The target is a LuxR family transcriptional regulator from unclassified Streptomyces, and the binder is a 65-residue minibinder.

Target sequence: MNSTSLSTSPSTQPAPRHLAALMSAVRRSRIVTLTGQGADDRSRLATAVACRLRSNFVAGTALVTLERKTGEADLTAALCSLSAGRTAPPAPGRPELPWFTGQDLLLVLDGGQHLTDRAVRRLRHLLALEPGLQLLTTSSRALGLDDEQLFPLTRGR
Starting binder sequence: MSKSVKFKLYGDSSDPAHIALFYAILALRLLDGDDDDDDDEELREAKRMARKALRAAEEELRRRQ

Here is the predicted structure of the unmutated complex.
């Protein structure tokens, strides 16, 4: 039986308790939005989740960092760039073509407060069309996505 | 006008070509579609990029057969 302890250390590493809790939230909820405290704390934690959960998703995890106002065309360009980055020759053990049964991806959007309303509406539409897509965002506020689960960071507890 | 968007991929998959196809399909679905004469230039360019990404992923998978 694992013991879990609360940590409030002010380091550059994410707190172990917060990391485990957020990973659990992502496993239980399709759309999770990390809010609260400083943007750097949110970014470090989201990056750690993307790294730690990479083997849980058939297509792995992708961390997309949004540093300024981001529209739907910007998101599309990011997905195209992710596609281009994955065309390297495959390792031995030739895989089958994807038939999209059981396809899963965790898309991590760091800086969701920068998304335009139109980009959020398009993201909502994409989530409805691709049931294997799971979302973790960081944001200063809720994005307003359907079934969005908030994970507020609190340091003063 | 392009925004500063940075990304990093994490994955243990041994088949980057199939993952590239998946991302290209996501890009196309994000835009839902057709070239429309009413689209602004930025949106038309994004649609062209997504279609190009799809063709590149499909060509890579074909080449491996």
């Amino acid at each position: 039986m694992n013991s879990t302890s609360l940590s409030t250390s002010p380091s550059t590493q994410p707190a172990p308790r917060h990391l485990a809790a957020l990973m659990s939230a992502v496993r239980r909820s399709r759309i999770v939005t990390l809010t609260g405290q400083g943007a750097d704390d949110r970014s470090r934690l989201a990056t750690a989740v993307a790294c730690r959960l990479r083997s849980n998703f058939v297509a792995g995890t992708a961390l997309v960092t949004l540093e300024r106002k981001t529209g739907e065309a910007d998101l599309t360009a990011a997905l195209c760039s992710l596609s281009a980055g994955r065309t390297a020759p495959p390792a031995p053990g030739r895989p089958e073509l994807p038939w999209f049964t059981g396809q899963d991806l965790l898309l991590v959007l760091d800086g969701g407060q920068h998304l335009t309303d139109r980009a959020v509406r398009r993201l909502r539409h994409l989530l409805a069309l691709e049931p294997g897509l799971q979302l973790l965002t960081t944001s200063s506020r809720a994005l307003g996505l359907d079934d969005e689960q908030l994970f507020p960071l609190t340091r003063g507890r | 006008m392009s925004k500063s968007v940075k990304f990093k991929l994490y994955g243990d998959s041994s088949d980057p070509a199939h993952i590239a196809l998946f991302y290209a399909i996501l890009a196309l679905r994000l835009l839902d579609g057709d070239d429309d004469d009413d689209d602004d230039e930025e949106l038309r360019e994004a649609k062209r990029m997504a279609r190009k990404a799809l063709r590149a992923a499909e060509e890579e998978l074909r080449r491996r057969q």

Every structure here is a computer model, and each verdict on binding is computed from those models; nothing has been measured.

Let's talk about K8M, A17G, A20R and R64N, made together on the starting design. They are predicted to leave binding about the same. Binder Lys8, on the first strand, pairs backbone to backbone with target Leu63, and Met8 keeps that pairing. On helix 1, Ala20 gives up its backbone hydrogen bond to Ser83, while Arg20 lies against Ser83 and Gly85. Several neighbors lose touch with target Arg86, but binder Asp36 gains a salt bridge to Arg118. These gains and losses may roughly cancel. The starting design remains the working design.

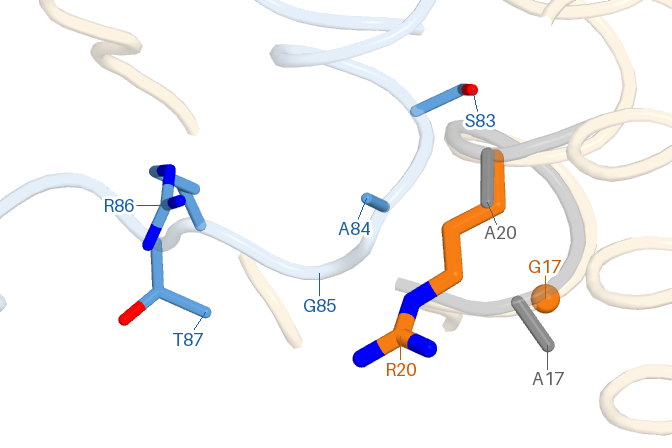
A20R and A17G on the binder, with the old side chains in gray, the new ones in orange and target residues Ser83 to Thr87 in blue. Each close-up shows one of several predicted models, with close polar atoms joined by dashes; the text goes by what most predictions agree on, which may be fewer bonds.

Y10L, A46W, M49Y and Q65H leave the binder, by prediction, a weaker one. Tyr10 sits on the binder's strand, against target Ala50, Cys51 and Arg54, and its backbone pairs with Thr61. Ala46 and Met49, on helix 2, rest on target helix residues from Ala73 to Cys80; Gln65 touches nothing. The model finds no dependable placement for the new version, so its contacts can't be read. Two larger aromatics on helix 2 may crowd that surface, but the loss can't be assigned to any one change. The working design stands.

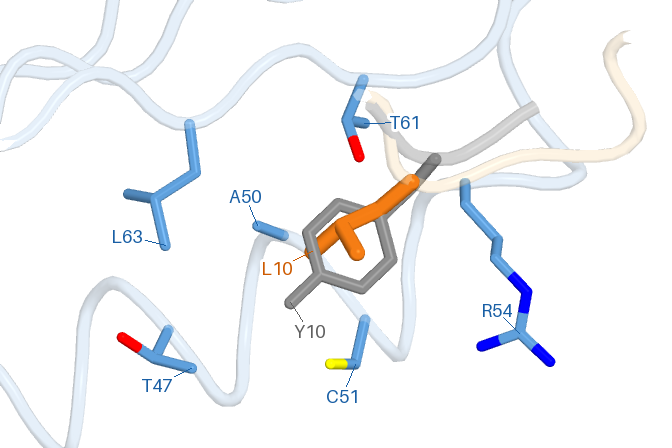
Y10L beside target residues Ala50, Cys51, Arg54, Thr61 and Leu63.

The affinity conferred by L31I and L43F is predicted to equal that of the working design. Leu31, near the end of helix 1, touches target Thr76, and Ile31 reaches Glu72 as well. Leu43, at the start of helix 2, touches Glu72, and so does Phe43. Both positions stay hydrophobic, which probably explains why so little changes. A new salt bridge from binder Asp38 to Arg118 brings no visible benefit. Neither substitution is carried forward.

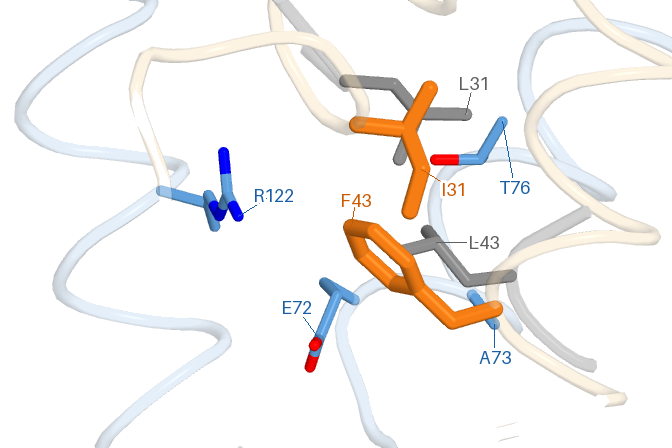
L31I and L43F beside target residues Glu72, Ala73, Thr76 and Arg122.

If K6R and D35G are made, binding to the target is likely to be better, according to the model. Residue 6 is on the binder's strand, where its backbone pairs with target Thr65 and its side chain forms a salt bridge with Glu67. Arg6 keeps both. Asp35 is in the loop between the helices and touches nothing on the target, before or after. The contacts don't explain the gain, and the two changes aren't separated. Both enter the working design.

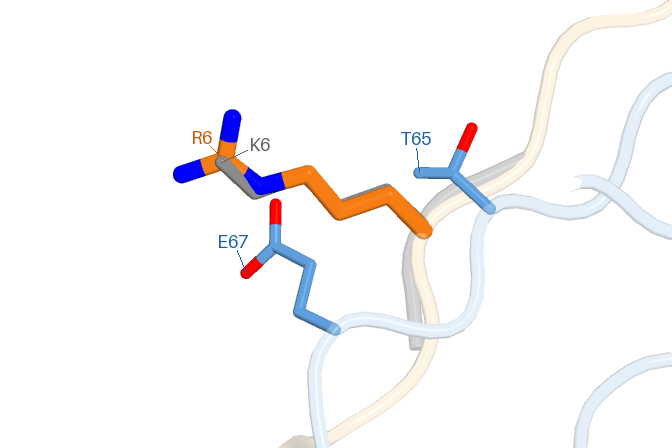
K6R beside target residues Thr65 and Glu67.

Let's talk about I19L, A27K and L43I. Together they are predicted to hurt binding badly. Ile19 and Ala27 are on helix 1, the first against target Ala59 and Arg86, the second against Leu79. Leu43, on helix 2, meets Glu72. No reliable pose emerges for the new version. A27K puts a charge where a small nonpolar residue faced a leucine, a plausible cause, though the other two changes can't be cleared. The working design keeps Ile19, Ala27 and Leu43.

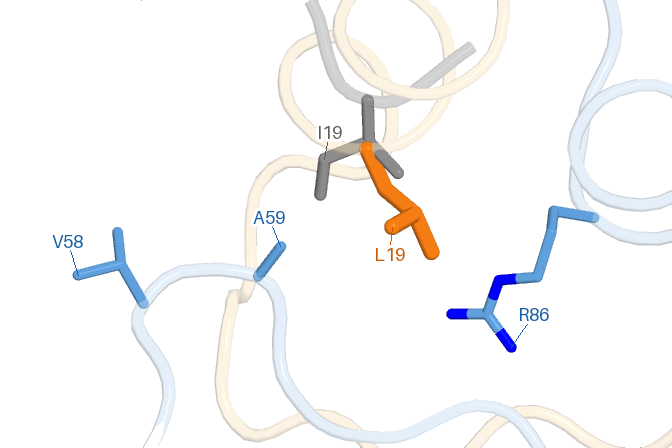
I19L beside target residues Val58, Ala59 and Arg86.

Y10H, L26V and E60A leave the binder much weaker, again by prediction. Tyr10 lies against target Ala50, Cys51 and Arg54; Leu26, on helix 1, touches Glu130; Glu60, on helix 2, only grazes Pro90. The modelled complex is too uncertain to show what replaces these contacts. Histidine is more polar than tyrosine and valine is smaller than leucine, so either may cost contact here, but the trial can't divide the blame. The working design is unchanged.

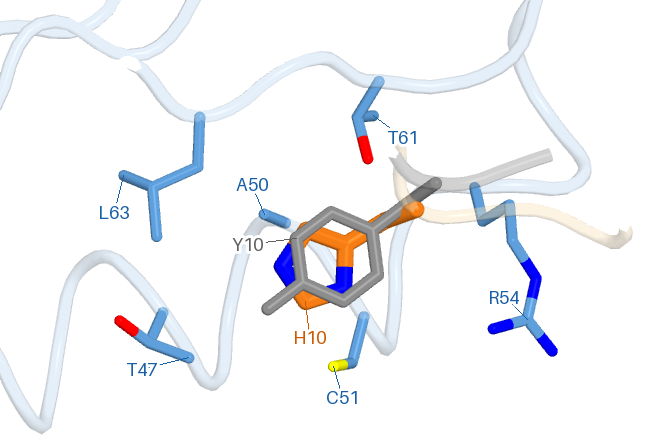
Y10H beside target residues Ala50, Cys51, Arg54, Thr61 and Leu63.

The affinity conferred by R6E and L31R is predicted to trail that of the working design by a wide margin. Arg6 holds a salt bridge to target Glu67. Leu31 touches Glu72 and Thr76, and its backbone hydrogen-bonds to Arg122. The new side chains have no trustworthy placement. Still, Glu6 would set a negative charge facing Glu67, and Arg31 would bring a positive one near Arg122. Like charges are the likely problem, at one site or both. Arg6 and Leu31 stay.

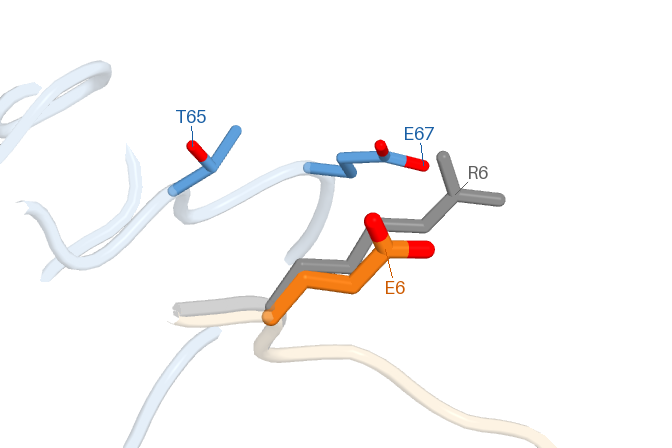
R6E beside target residues Thr65 and Glu67.

If S4G, Y10F, F22T and I25T are made, binding to the target is likely to be far better, in the model's estimate. Phe10 keeps the strand pairing with Thr61 and the contacts with Ala50, Cys51 and Arg54, so tyrosine's hydroxyl seems dispensable there. Gly4, just before the strand, keeps its backbone pairing with Glu67 but leaves Arg68. On helix 1, Thr22 gives up Phe100 and Asp104, and Thr25 still only grazes Glu130. Binder Asp12 gains a salt bridge to Arg54. That new charge pair may help, but it hardly accounts for so large a gain. All four join the working design.

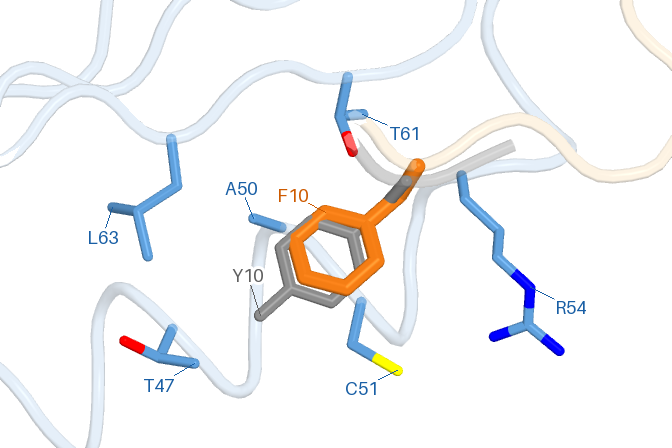
Y10F beside target residues Ala50, Cys51, Arg54, Thr61 and Leu63.

Let's talk about F10M, S14L and L54H. As a set, they are predicted to help binding. Met10 keeps everything Phe10 touched and adds target Leu63. Ser14, in the loop after the strand, had hydrogen-bonded to the backbone of Val58 and Gly60; Leu14 instead lies against Ala59 and Gly60. His54, on helix 2, is clear of the target, as Leu54 was. Some contacts elsewhere on the strand are lost, while Tyr23 gains a hydrogen bond to the backbone of Ala59. More hydrophobic contact at 10 and 14 is a reasonable explanation, though unproven for either alone. The working design takes on all three.

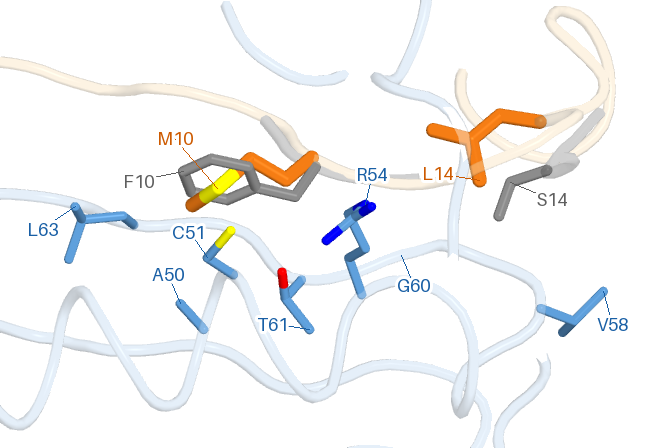
F10M and S14L beside target residues Ala50, Cys51, Arg54, Val58, Gly60, Thr61 and Leu63.

K3M and L14R leave the binder far weaker, the model predicts. Met3, in the loop before the strand, still just brushes target Arg68, as Lys3 did. Arg14 loses Ala59 and Gly60 altogether, and the salt bridge between binder Asp12 and target Arg54 goes too. A long, charged side chain probably suits this nonpolar patch poorly, which makes L14R the likelier culprit, although K3M came with it. Leu14 remains in the working design.

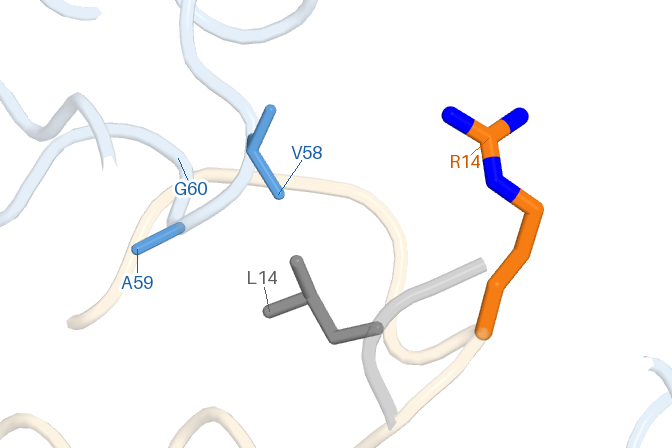
L14R beside target residues Val58, Ala59 and Gly60.

The affinity conferred by V5L, D12E, A20V and L26Y is predicted to fall far short of the working design's. Asp12 has a salt bridge to target Arg54 and a hydrogen bond to Ser55; Glu12 keeps neither. Leu5, on the strand, adds Asp74 to its contact with Leu66. Val20 moves from Ser83 to Arg86, and Tyr26 trades Leu79 for Leu133. The lost charge pair is the clearest debit, perhaps because glutamate's extra length doesn't fit, but four changes share the result. None is kept.

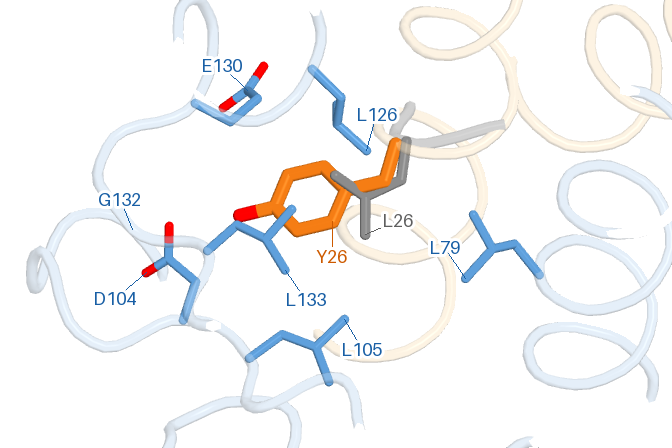
L26Y beside target residues Leu79, Leu105, Leu126, Glu130 and Leu133.

If M10F, L30F and E58R are made, binding to the target is likely to be poorer, by the model's reckoning. Phe10 repeats all of Met10's contacts. Leu30, on helix 1, fits among Leu75, Thr76, Arg122 and Leu126; Phe30 loses Thr76 but gains Glu72 and Leu123. Arg58, on helix 2, touches nothing, like Glu58 before it. Thr22, Leu26 and Leu31 each lose a target contact, so the bulkier aromatics may disturb their surroundings. The working design holds.

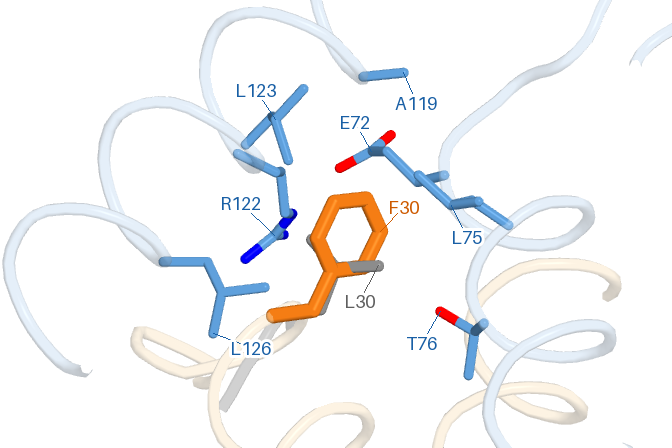
L30F beside target residues Glu72, Leu75, Thr76, Arg122, Leu123 and Leu126.

Let's talk about G11S, L30F and E58R. The combination is predicted to hurt binding severely. Gly11, at the end of the strand, brushes target Arg54, and Ser11 brushes Gly60 too. Phe30 again gains contacts, now including Leu79, while Arg58 again has none. Elsewhere, Leu9 loses Ala62, Ile19 loses Ala59, and Asp12 loses its hydrogen bond to Ser55. More contact at 30 evidently doesn't secure better binding. The working design keeps Gly11, Leu30 and Glu58.

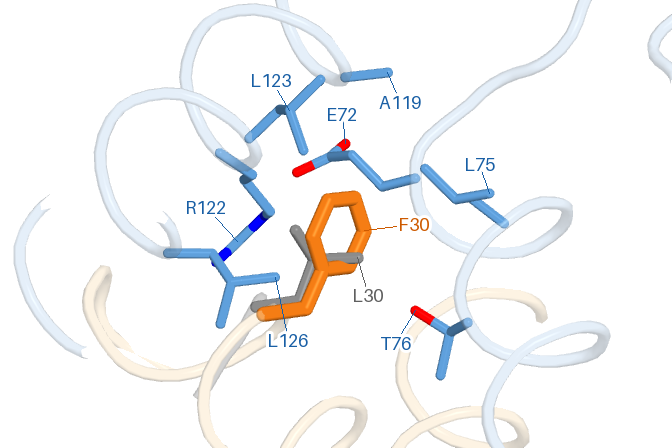
L30F, here made alongside G11S and E58R, beside target residues Glu72, Leu75, Thr76, Arg122, Leu123 and Leu126.

S2N, M10F and G11S leave the binder, on the model's evidence, much weaker. Asn2, in the opening loop, newly grazes target Asp74 and Ala77. Phe10 matches Met10 contact for contact, and Ser11 adds a slight touch on Gly60. Leu9 and Ile19 lose Ala62 and Ala59, just as they did with the previous set, which also contained G11S. Any side chain at 11 may disturb this turn, but that remains a guess. No change is adopted.

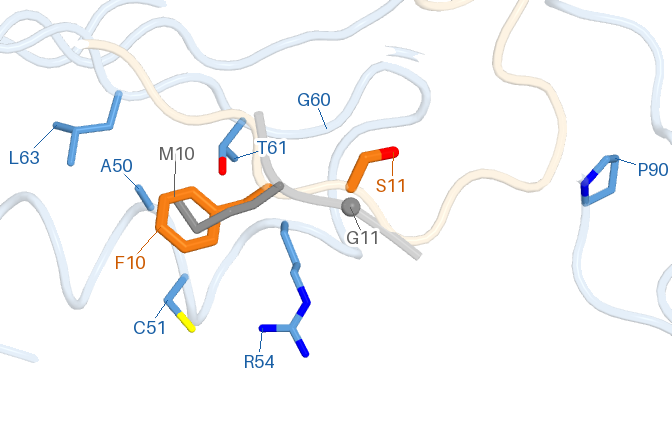
M10F and G11S beside target residues Ala50, Cys51, Arg54, Gly60, Thr61 and Leu63.

The affinity conferred by D34E and L61V is predicted to match that of the working design. Asp34, in the loop between the helices, has a salt bridge to target Arg122, and Glu34 loses it. Residue 61, on helix 2, has no target contact either way. Binder Asp37 also pairs with Arg122 in the working design, so the charge at 34 may be partly redundant. Neither substitution is carried forward.

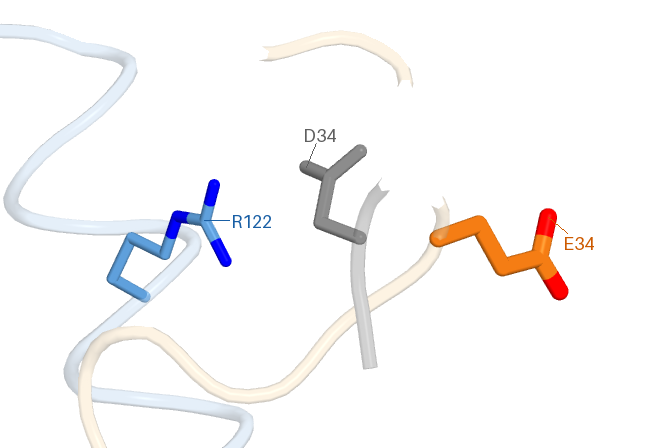
D34E beside target residue Arg122.

If D12M, L14M, A20L and L31T are made, binding to the target is likely to be far poorer, the prediction says. Met12 can't supply the negative charge that Asp12 offers Arg54, and Thr31 is smaller and more polar than the leucine that meets Glu72 and Thr76. Leu14 lies on Ala59 and Gly60, and Ala20 grazes Ser83. With no dependable pose for the new version, losing the charge at 12 is only the most obvious suspect. The working design stays put.

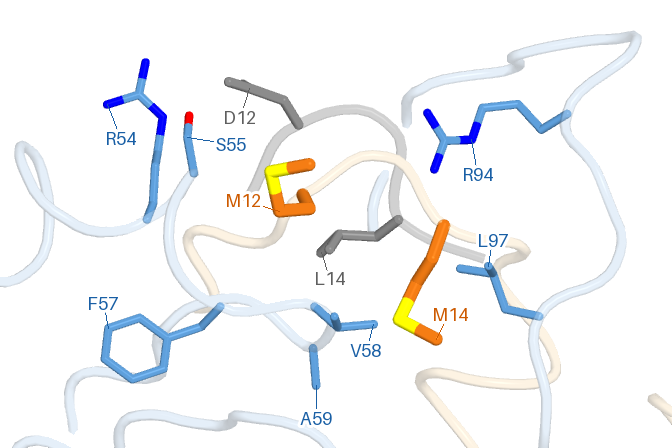
L14M and D12M beside target residues Arg54, Ser55, Val58 and Ala59.

Let's talk about K8R, M10F, H18Q and D32A. Together they are predicted to weaken binding. Arg8 keeps the backbone pairing with target Leu63, and Phe10 keeps Met10's contacts. On helix 1, Gln18 swaps Ala59 for Trp99, and Thr22 also leaves Ala59. Ala32, at the helix's end, grazes Arg122 and His125 as Asp32 did. Less contact around Ala59 may contribute, but no single change can be blamed. The substitutions are dropped.

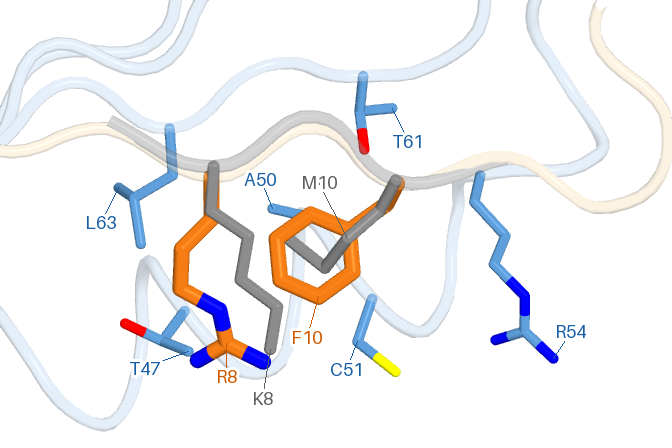
M10F and K8R beside target residues Ala50, Cys51, Arg54, Thr61 and Leu63.

The best design overall is therefore the one made by F10M, S14L and L54H, which also carries S4G, K6R, F22T, I25T and D35G. It is predicted to bind far better than the starting design.

Final binder sequence: MSKGVRFKLMGDSLDPAHIALTYATLALRLLDGDGDDDDDEELREAKRMARKAHRAAEEELRRRQ

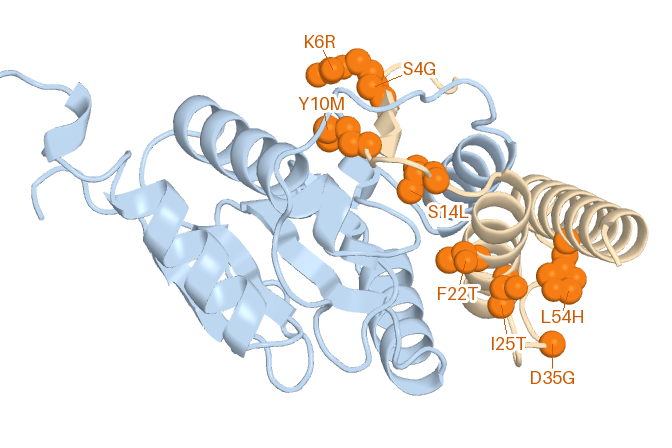
The whole final complex, with the target in pale blue, the binder in pale orange and the side chains that differ from the start as orange spheres.

For this target, the predictions favor a binder strand paired with the target strand from Thr61 to Thr65, flanked by a largely hydrophobic helix 1. Position 6 wants a positive charge facing Glu67; glutamate there is a poor bet. Position 10 wants a hydrophobic side chain against Ala50, Cys51 and Arg54. Methionine looks best, since each set that restored phenylalanine did worse, though never alone; sets with leucine or histidine in place of the original tyrosine also lost. Keep aspartate at 12 for Arg54, glycine at 11, and leucine at 14 over Ala59 and Gly60, avoiding arginine there. On helix 1, keep leucine at 26 and 30. Position 31 seems to accept isoleucine, but sets with arginine or threonine fared badly. On helix 2, Ala46 and Met49 are best left as they are. Most of these lessons come from grouped changes, so single substitutions at 10, 11, 12 and 30 would be the most useful next check.